# Tuning a minibinder against a DUF302 protein

One lysine on the target does double duty at this site, resting against a leucine of the starting binder while forming a salt bridge with an aspartate. The target is a DUF302 domain-containing protein from Alphaproteobacteria, possibly just one domain of it, and its partner is an 89-residue helical minibinder. All structures and binding outcomes here are computed, and none is measured.

Target sequence: MTFMTNLFRSGLFAAAAAVALIPAARADDHMIVKESARSVSETIDTLQAALEEKGIAIVGRVDHQANAKKAGLELPPTMLLIFGNPKLGTPLMQANRRIGIDLPMKALAWEADGKVYLAYTDPQELKDRHDIDDKDEIFDQMSKALGAFTDKATAK

Starting binder, the first lead: SPEPSPEEKEILEKMREMAGDEDELKLEIIDDIEKILREAAAAENKEEIEKTTDKLEQIALVVEVLFDEEFESLLQQLIEILERKKEAA

In silico complex, binder last:
Amino acid sequence: MTFMTNLFRSGLFAAAAAVALIPAARADDHMIVKESARSVSETIDTLQAALEEKGIAIVGRVDHQANAKKAGLELPPTMLLIFGNPKLGTPLMQANRRIGIDLPMKALAWEADGKVYLAYTDPQELKDRHDIDDKDEIFDQMSKALGAFTDKATAK
Amino acid sequence: SPEPSPEEKEILEKMREMAGDEDELKLEIIDDIEKILREAAAAENKEEIEKTTDKLEQIALVVEVLFDEEFESLLQQLIEILERKKEAA
Repeated sequence: MTFMTNLFRSGLFAAAAAVALIPAARADDHMIVKESARSVSETIDTLQAALEEKGIAIVGRVDHQANAKKAGLELPPTMLLIFGNPKLGTPLMQANRRIGIDLPMKALAWEADGKVYLAYTDPQELKDRHDIDDKDEIFDQMSKALGAFTDKATAK
Repeated sequence: SPEPSPEEKEILEKMREMAGDEDELKLEIIDDIEKILREAAAAENKEEIEKTTDKLEQIALVVEVLFDEEFESLLQQLIEILERKKEAA
């Protein structure tokens, strides 16, 4: 969180040259980002339906735009979907309990510059982050399934 | 290279019939299962068979969540065959 909270200060010297002089804090490359042909809400609704069809539970939705509005702030459409299944998550936490900080899985849709994006953490990154080396097939299949679900959610 | 047994091939064929031509996720999982069965056919000792059985058991957890009971049942039959191979090794 420290890099995200400090990125604001880089803007205080705000000339194009200041941007060129201060390297952007590298976004965590551990996310997969896809452009969506749908609106933010339609992208999330389609993803949710695909997950539910396969028996994956929806833990929650966070409408960041609505929350920003309640705080008196402006934010373009931004929505988080939280989803999982304990039959998959529990074996991973048994291997390393700390992966529970990153479960259930999450996907974020947002609008920027007239385009809509959908992003999620690659399950392979969670494997590497938590040093789990005995569940490769679970992570591989999670990555393939999320790839397919998010492709469906972002297609027209 | 070693191939899955006739019993395993029959089960794989049933799984492919269930996927048809257009269920890409099922087709990919079936391909992964077949690869693991070929590894098991090439295994030289009990430890190698155990590793392949563990891989199929991991896939079975995903299949239990994502797919129907018939598809899962076929995968469980493959796991039972590998358990028999492991006990015989």

Every change is to the binder, and the contacts described are with target residues.

## Round 1: Position 22

The first change is glutamate 22 to aspartate, at a loop position with no lasting target contact. Predicted binding is about the same, so the starting design stays. Asp22 also has no stable partner, which probably explains why shortening the acid matters little.

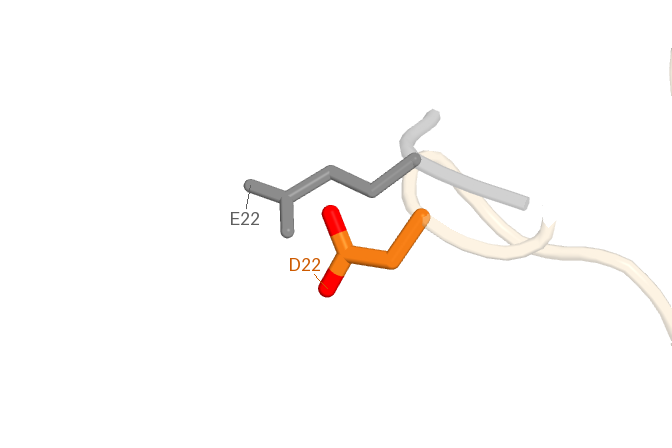
Glutamate 22 to aspartate, old side chain gray and new orange, with no target residue (blue in other close-ups) near enough to draw. Here and below, any dashes link polar atoms that lie close in one sampled model; the description keeps to bonds found in a majority of the models.

## Round 2: Positions 28 and 62

This round pairs glutamate 28 to serine with valine 62 to threonine. Glu28, on helix 2, grazes target Lys144, while Val62, on helix 3, sits against Leu88 and Gln141.

The pair scores below the current lead and is dropped. Ser28 hydrogen-bonds to Lys144, but Thr62 keeps only Gln141. A hydroxyl may suit the greasy Leu88 poorly, though the two changes are not separated here.

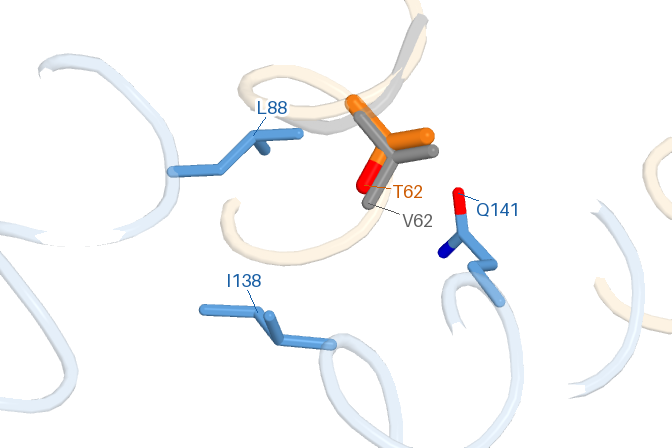
Valine 62 to threonine, with target Leu88, Ile138 and Gln141.

## Round 3: Positions 29 and 61

Next come isoleucine 29 to alanine and leucine 61 to valine. Ile29 leans on target Gln141 from helix 2, and Leu61 brushes Lys87, Leu88, Pro91 and Ile138 from helix 3.

The result is a predicted gain, and both changes carry forward. Ala29 hardly reaches Gln141, Val61 settles against Leu88 and Ile138, and binder Val62 picks up Ile138. The smaller side chains may let helix 3 seat better on this hydrophobic patch, but neither can take sole credit.

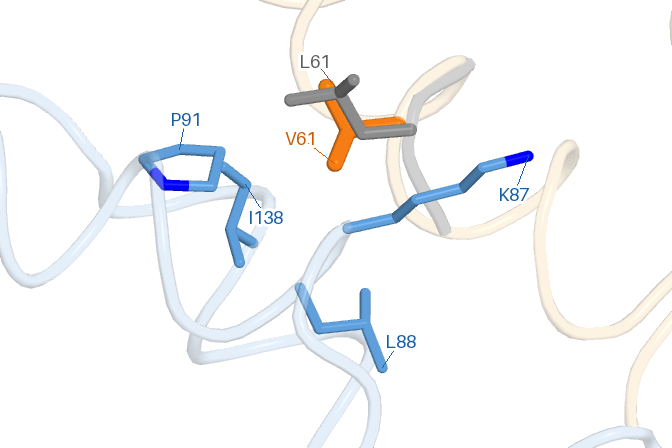
Leucine 61 to valine, with target Lys87, Leu88, Pro91 and Ile138.

## Round 4: Positions 25 and 64

Leucine 25 to phenylalanine comes with glutamate 64 to isoleucine. On helix 2, Leu25 nestles among target Lys144, Ala145, Ala148 and Phe149. On helix 3, Glu64 forms a salt bridge with Lys87.

By the model, this variant is far less likely to bind, and it is discarded. It cannot be placed reliably on the target, so its contacts are unknown. Crowding by the ring and loss of the charge pair are both plausible causes.

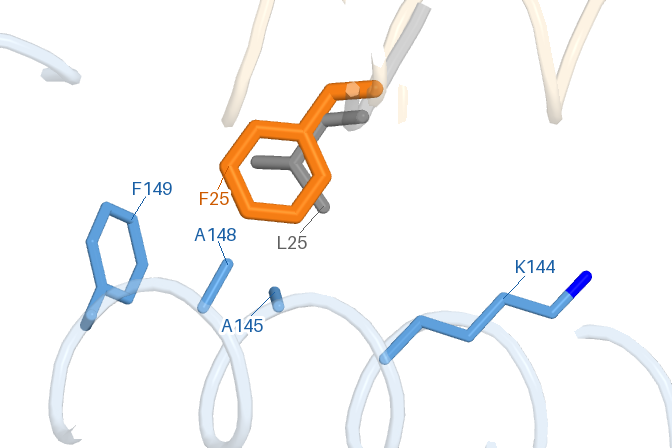
Leucine 25 to phenylalanine, with target Lys144, Ala145, Ala148 and Phe149.

## Round 5: Position 54

Aspartate 54 to asparagine neutralizes a helix 3 residue that just reaches target Asp134. It scores about level with the current lead, which stays. Asn54 makes equally marginal contact, suggesting there was little repulsion to relieve.

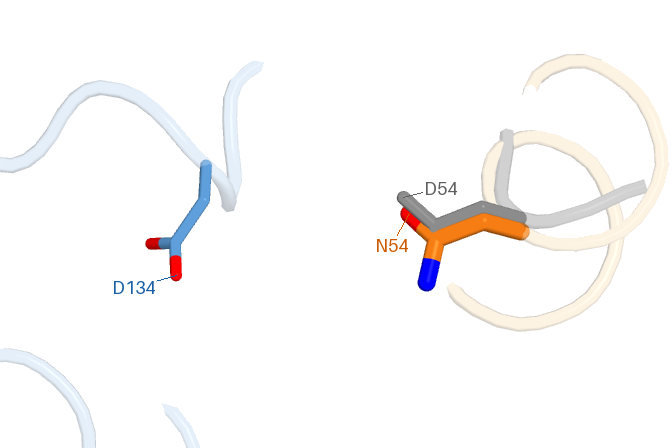
Aspartate 54 to asparagine, beside target Asp134.

## Round 6: Position 28

The change is glutamate 28 to phenylalanine, where the acid now lies against target Lys144. This is predicted to boost binding and is kept.

Phe28 covers both Gln141 and Lys144, although binder Asp32 loses its salt bridge to that lysine. Long polar side chains have hydrocarbon stems, and burying them under a ring probably outweighs the lost bridge.

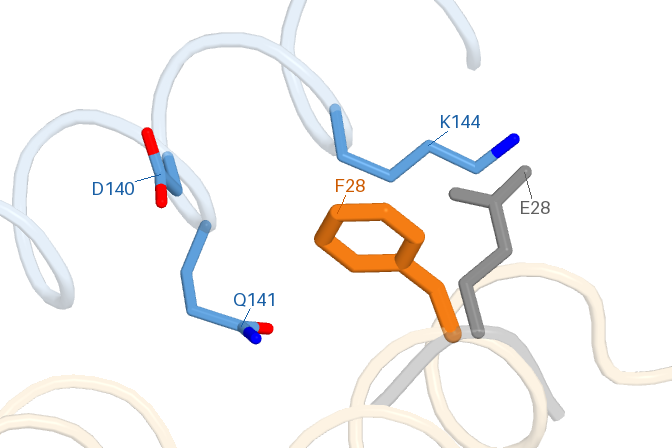
Glutamate 28 to phenylalanine, with target Asp140, Gln141 and Lys144.

## Round 7: Positions 24 and 65

Glutamate 24 to lysine accompanies valine 65 to arginine. Glu24, on helix 2, pairs with target Lys144 and touches Ala148. Val65, on helix 3, fits against Asn85, Lys87 and Leu88.

The predicted loss is large, so neither is kept. No trustworthy bound structure emerges. Both changes put positive charge near target lysines, and arginine is much bulkier than valine, so either could be responsible.

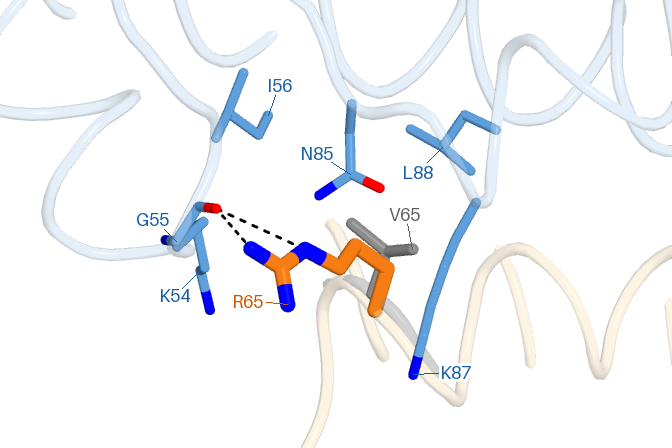
Valine 65 to arginine, with target residues including Lys54, Asn85, Lys87 and Leu88.

## Round 8: Position 25

Leucine 25 to arginine replaces the side chain lying against target Lys144, Ala145, Ala148 and Phe149. The change is predicted to diminish binding, and leucine stays.

Arg25 retains the last three partners, and binder Leu66 gains Phe149, but the new charge sits near target Lys54. Repulsion and a poor match to the nonpolar surface are the likely costs.

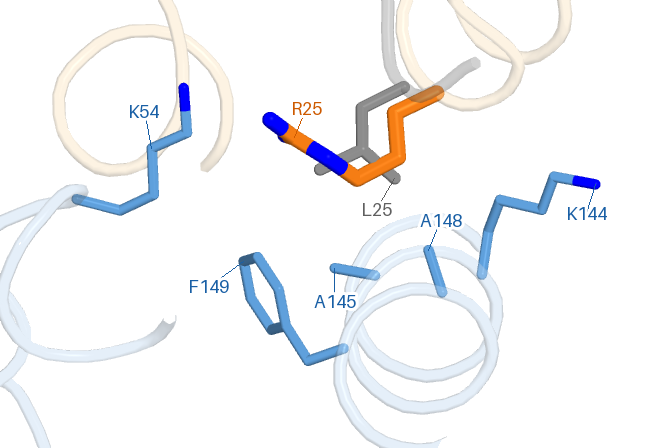
Leucine 25 to arginine, with target Lys54, Lys144, Ala145, Ala148 and Phe149.

## Round 9: Positions 28 and 35

This round combines phenylalanine 28 to glutamate with lysine 35 to glutamate. Phe28 spans target Gln141 and Lys144, while Lys35, further along helix 2, has no regular partner.

The variant scores below the current lead and is set aside. Glu28 only skims Lys144, and Glu35 stays unengaged. Binder Asp32 regains its Lys144 bridge, binder Gln58 bonds to the Ile138 backbone, and binder Ile59 meets Gln141. These apparently fail to replace the ring, consistent with round 6.

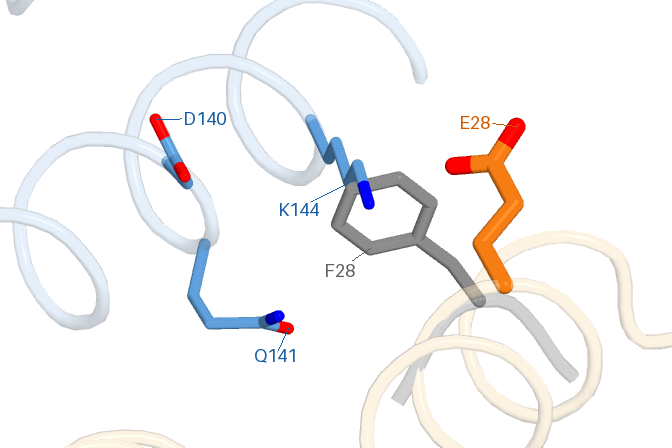
Phenylalanine 28 to glutamate, with target Asp140, Gln141 and Lys144.

## Round 10: Position 62

Valine 62 to serine alters a residue touching target Leu88, Ile138 and Gln141. The model finds this design less likely to bind, so valine remains. Ser62 holds only Gln141, echoing threonine and suggesting that the hydrophobic patch needs a nonpolar partner.

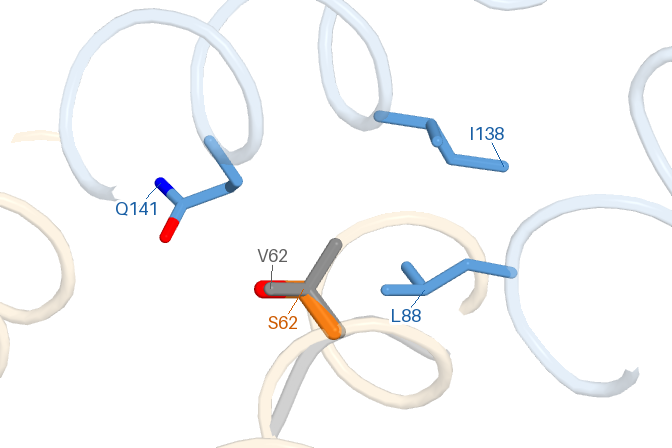
Valine 62 to serine, with target Leu88, Ile138 and Gln141.

## Round 11: Position 24

Glutamate 24 to tryptophan swaps out the acid that bridges to target Lys144 and rests on Ala148. A large predicted loss follows, and the change is dropped.

Trp24 finds no lasting contact, while binder Leu25 loses Lys144 and picks up target Lys54. The salt bridge may anchor this end of helix 2, which would also fit round 7.

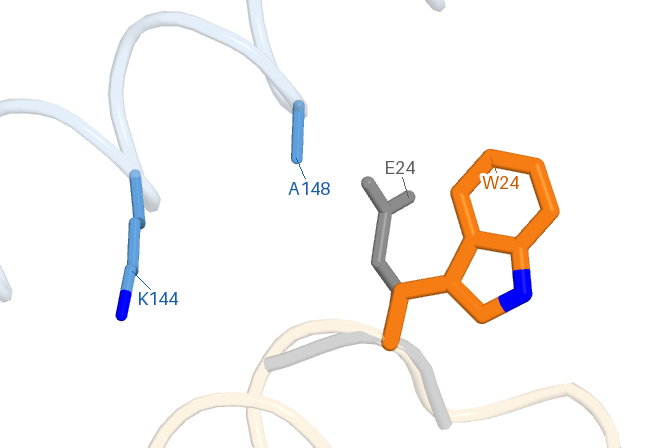
Glutamate 24 to tryptophan, with target Lys144 and Ala148.

## Round 12: Positions 32 and 36

Aspartate 32 to valine and isoleucine 36 to threonine both fall on helix 2. Asp32 hydrogen-bonds to target Gln141 but lies near the acids Glu137 and Asp140. Ile36 lightly touches Glu137.

Predicted binding hardly moves, and the current lead stands. Val32 only grazes Glu137 and Gln141, and Thr36 has no persistent contact. Relief from repulsion may be offset by the lost interactions.

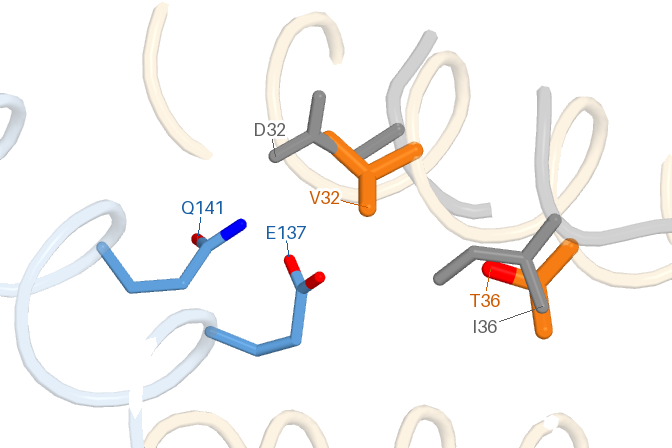
Aspartate 32 to valine and isoleucine 36 to threonine, with target Glu137 and Gln141.

## Round 13: Positions 29 and 61

The changes are alanine 29 to isoleucine and valine 61 to leucine. Ala29 scarcely meets target Gln141, while Val61 sits on Leu88 and Ile138.

Together they are predicted to diminish binding, so the smaller pair stays. Ile29 recovers Gln141, but Leu61 rests on Pro91 instead of the hydrophobic pair. This mirrors round 3, again without separating the changes.

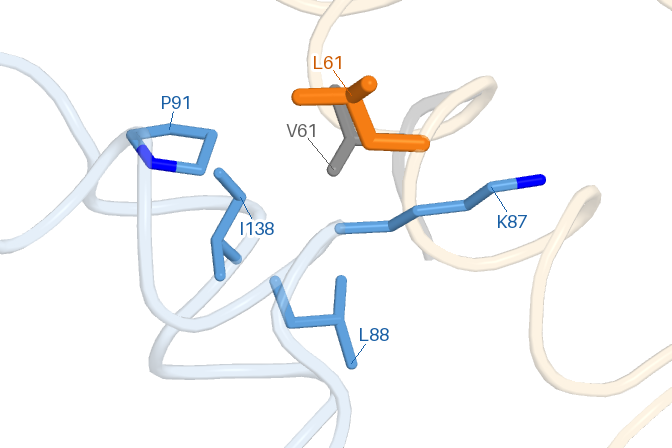
Valine 61 to leucine, with target Lys87, Leu88, Pro91 and Ile138.

## Round 14: Position 32

Aspartate 32 to serine replaces the residue bonded to target Gln141, close to Glu137 and Asp140. It scores above the current lead and takes its place.

Ser32 preserves the hydrogen bond without the negative charge. That combination probably matters, since the valine variant removes the charge, loses the bond and shows no gain.

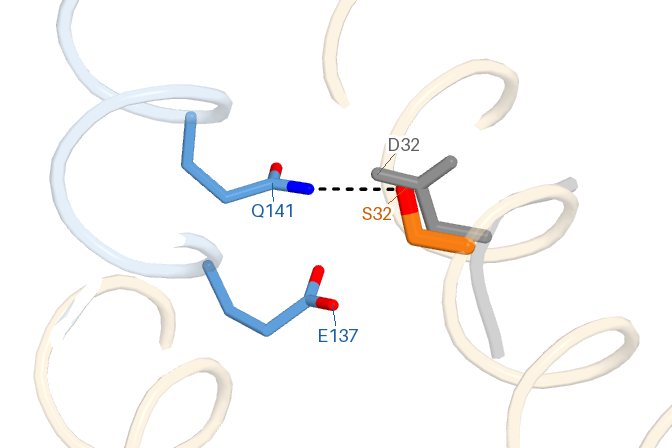
Aspartate 32 to serine, with target Glu137 and Gln141.

## Round 15: Position 58

Glutamine 58 to glutamate changes a helix 3 residue that hydrogen-bonds to the target backbone at Asp134, Asp136 and Glu137, and lies against Lys135, Glu137 and Ile138.

Modelled binding is essentially unchanged, and glutamine stays. Glu58 loses the Asp134 bond but keeps the other contacts, which apparently suffice despite the acidic surroundings.

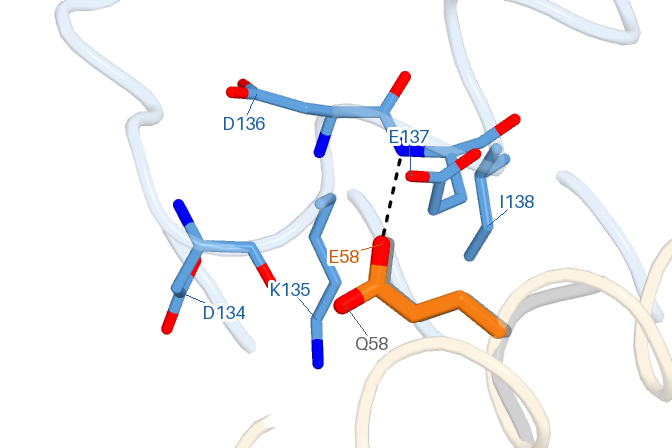
Glutamine 58 to glutamate, with target Asp134 through Ile138.

## Round 16: Position 25

Leucine 25 to tryptophan replaces a residue now contacting target Lys144, Ala145 and Phe149. The variant scores far below the current lead and is rejected.

Trp25 keeps those partners and adds target Lys54, but binder Glu24 loses Ala148 and binder Ile36 loses Glu137. The bulky ring may lever helix 2 out of position.

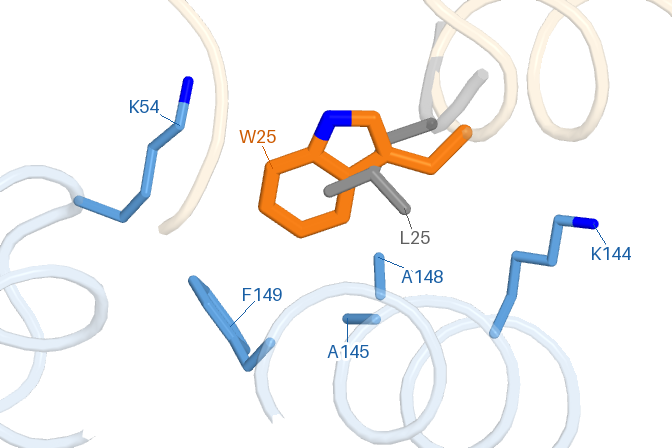
Leucine 25 to tryptophan, with target Lys54, Lys144, Ala145 and Phe149.

## What this target wants

The best design comes from round 14 and carries Phe28, Ala29, Ser32 and Val61. By the model, it is far more likely to bind than the start, and its interface is confidently predicted.

Final binder: SPEPSPEEKEILEKMREMAGDEDELKLFAIDSIEKILREAAAAENKEEIEKTTDKLEQIAVVVEVLFDEEFESLLQQLIEILERKKEAA

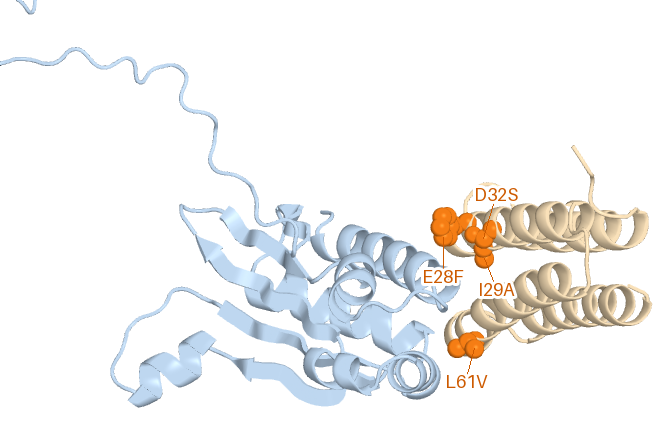
The final complex, target pale blue and binder pale orange, with side chains that differ from the start as orange spheres.

On binder helix 2, the predictions favor an acid at 24 to pair with target Lys144, leucine at 25 against Ala145 and Phe149, and an aromatic ring at 28 across Gln141 and Lys144. Position 32 does best with a small, neutral hydrogen-bonding side chain.

On helix 3, they favor compact nonpolar residues at 61 and 62 facing the target's Leu88 and Ile138 patch, with Val61 tested only alongside Ala29. Position 58 grips the target backbone as either glutamine or glutamate. Binder Glu64 and Val65 look worth keeping beside target Lys87, though neither is changed alone.

The predictions disfavor bulky or positively charged replacements at 24 and 25, small polar residues at 62, and an acid at 32 beside the target's Glu137 and Asp140.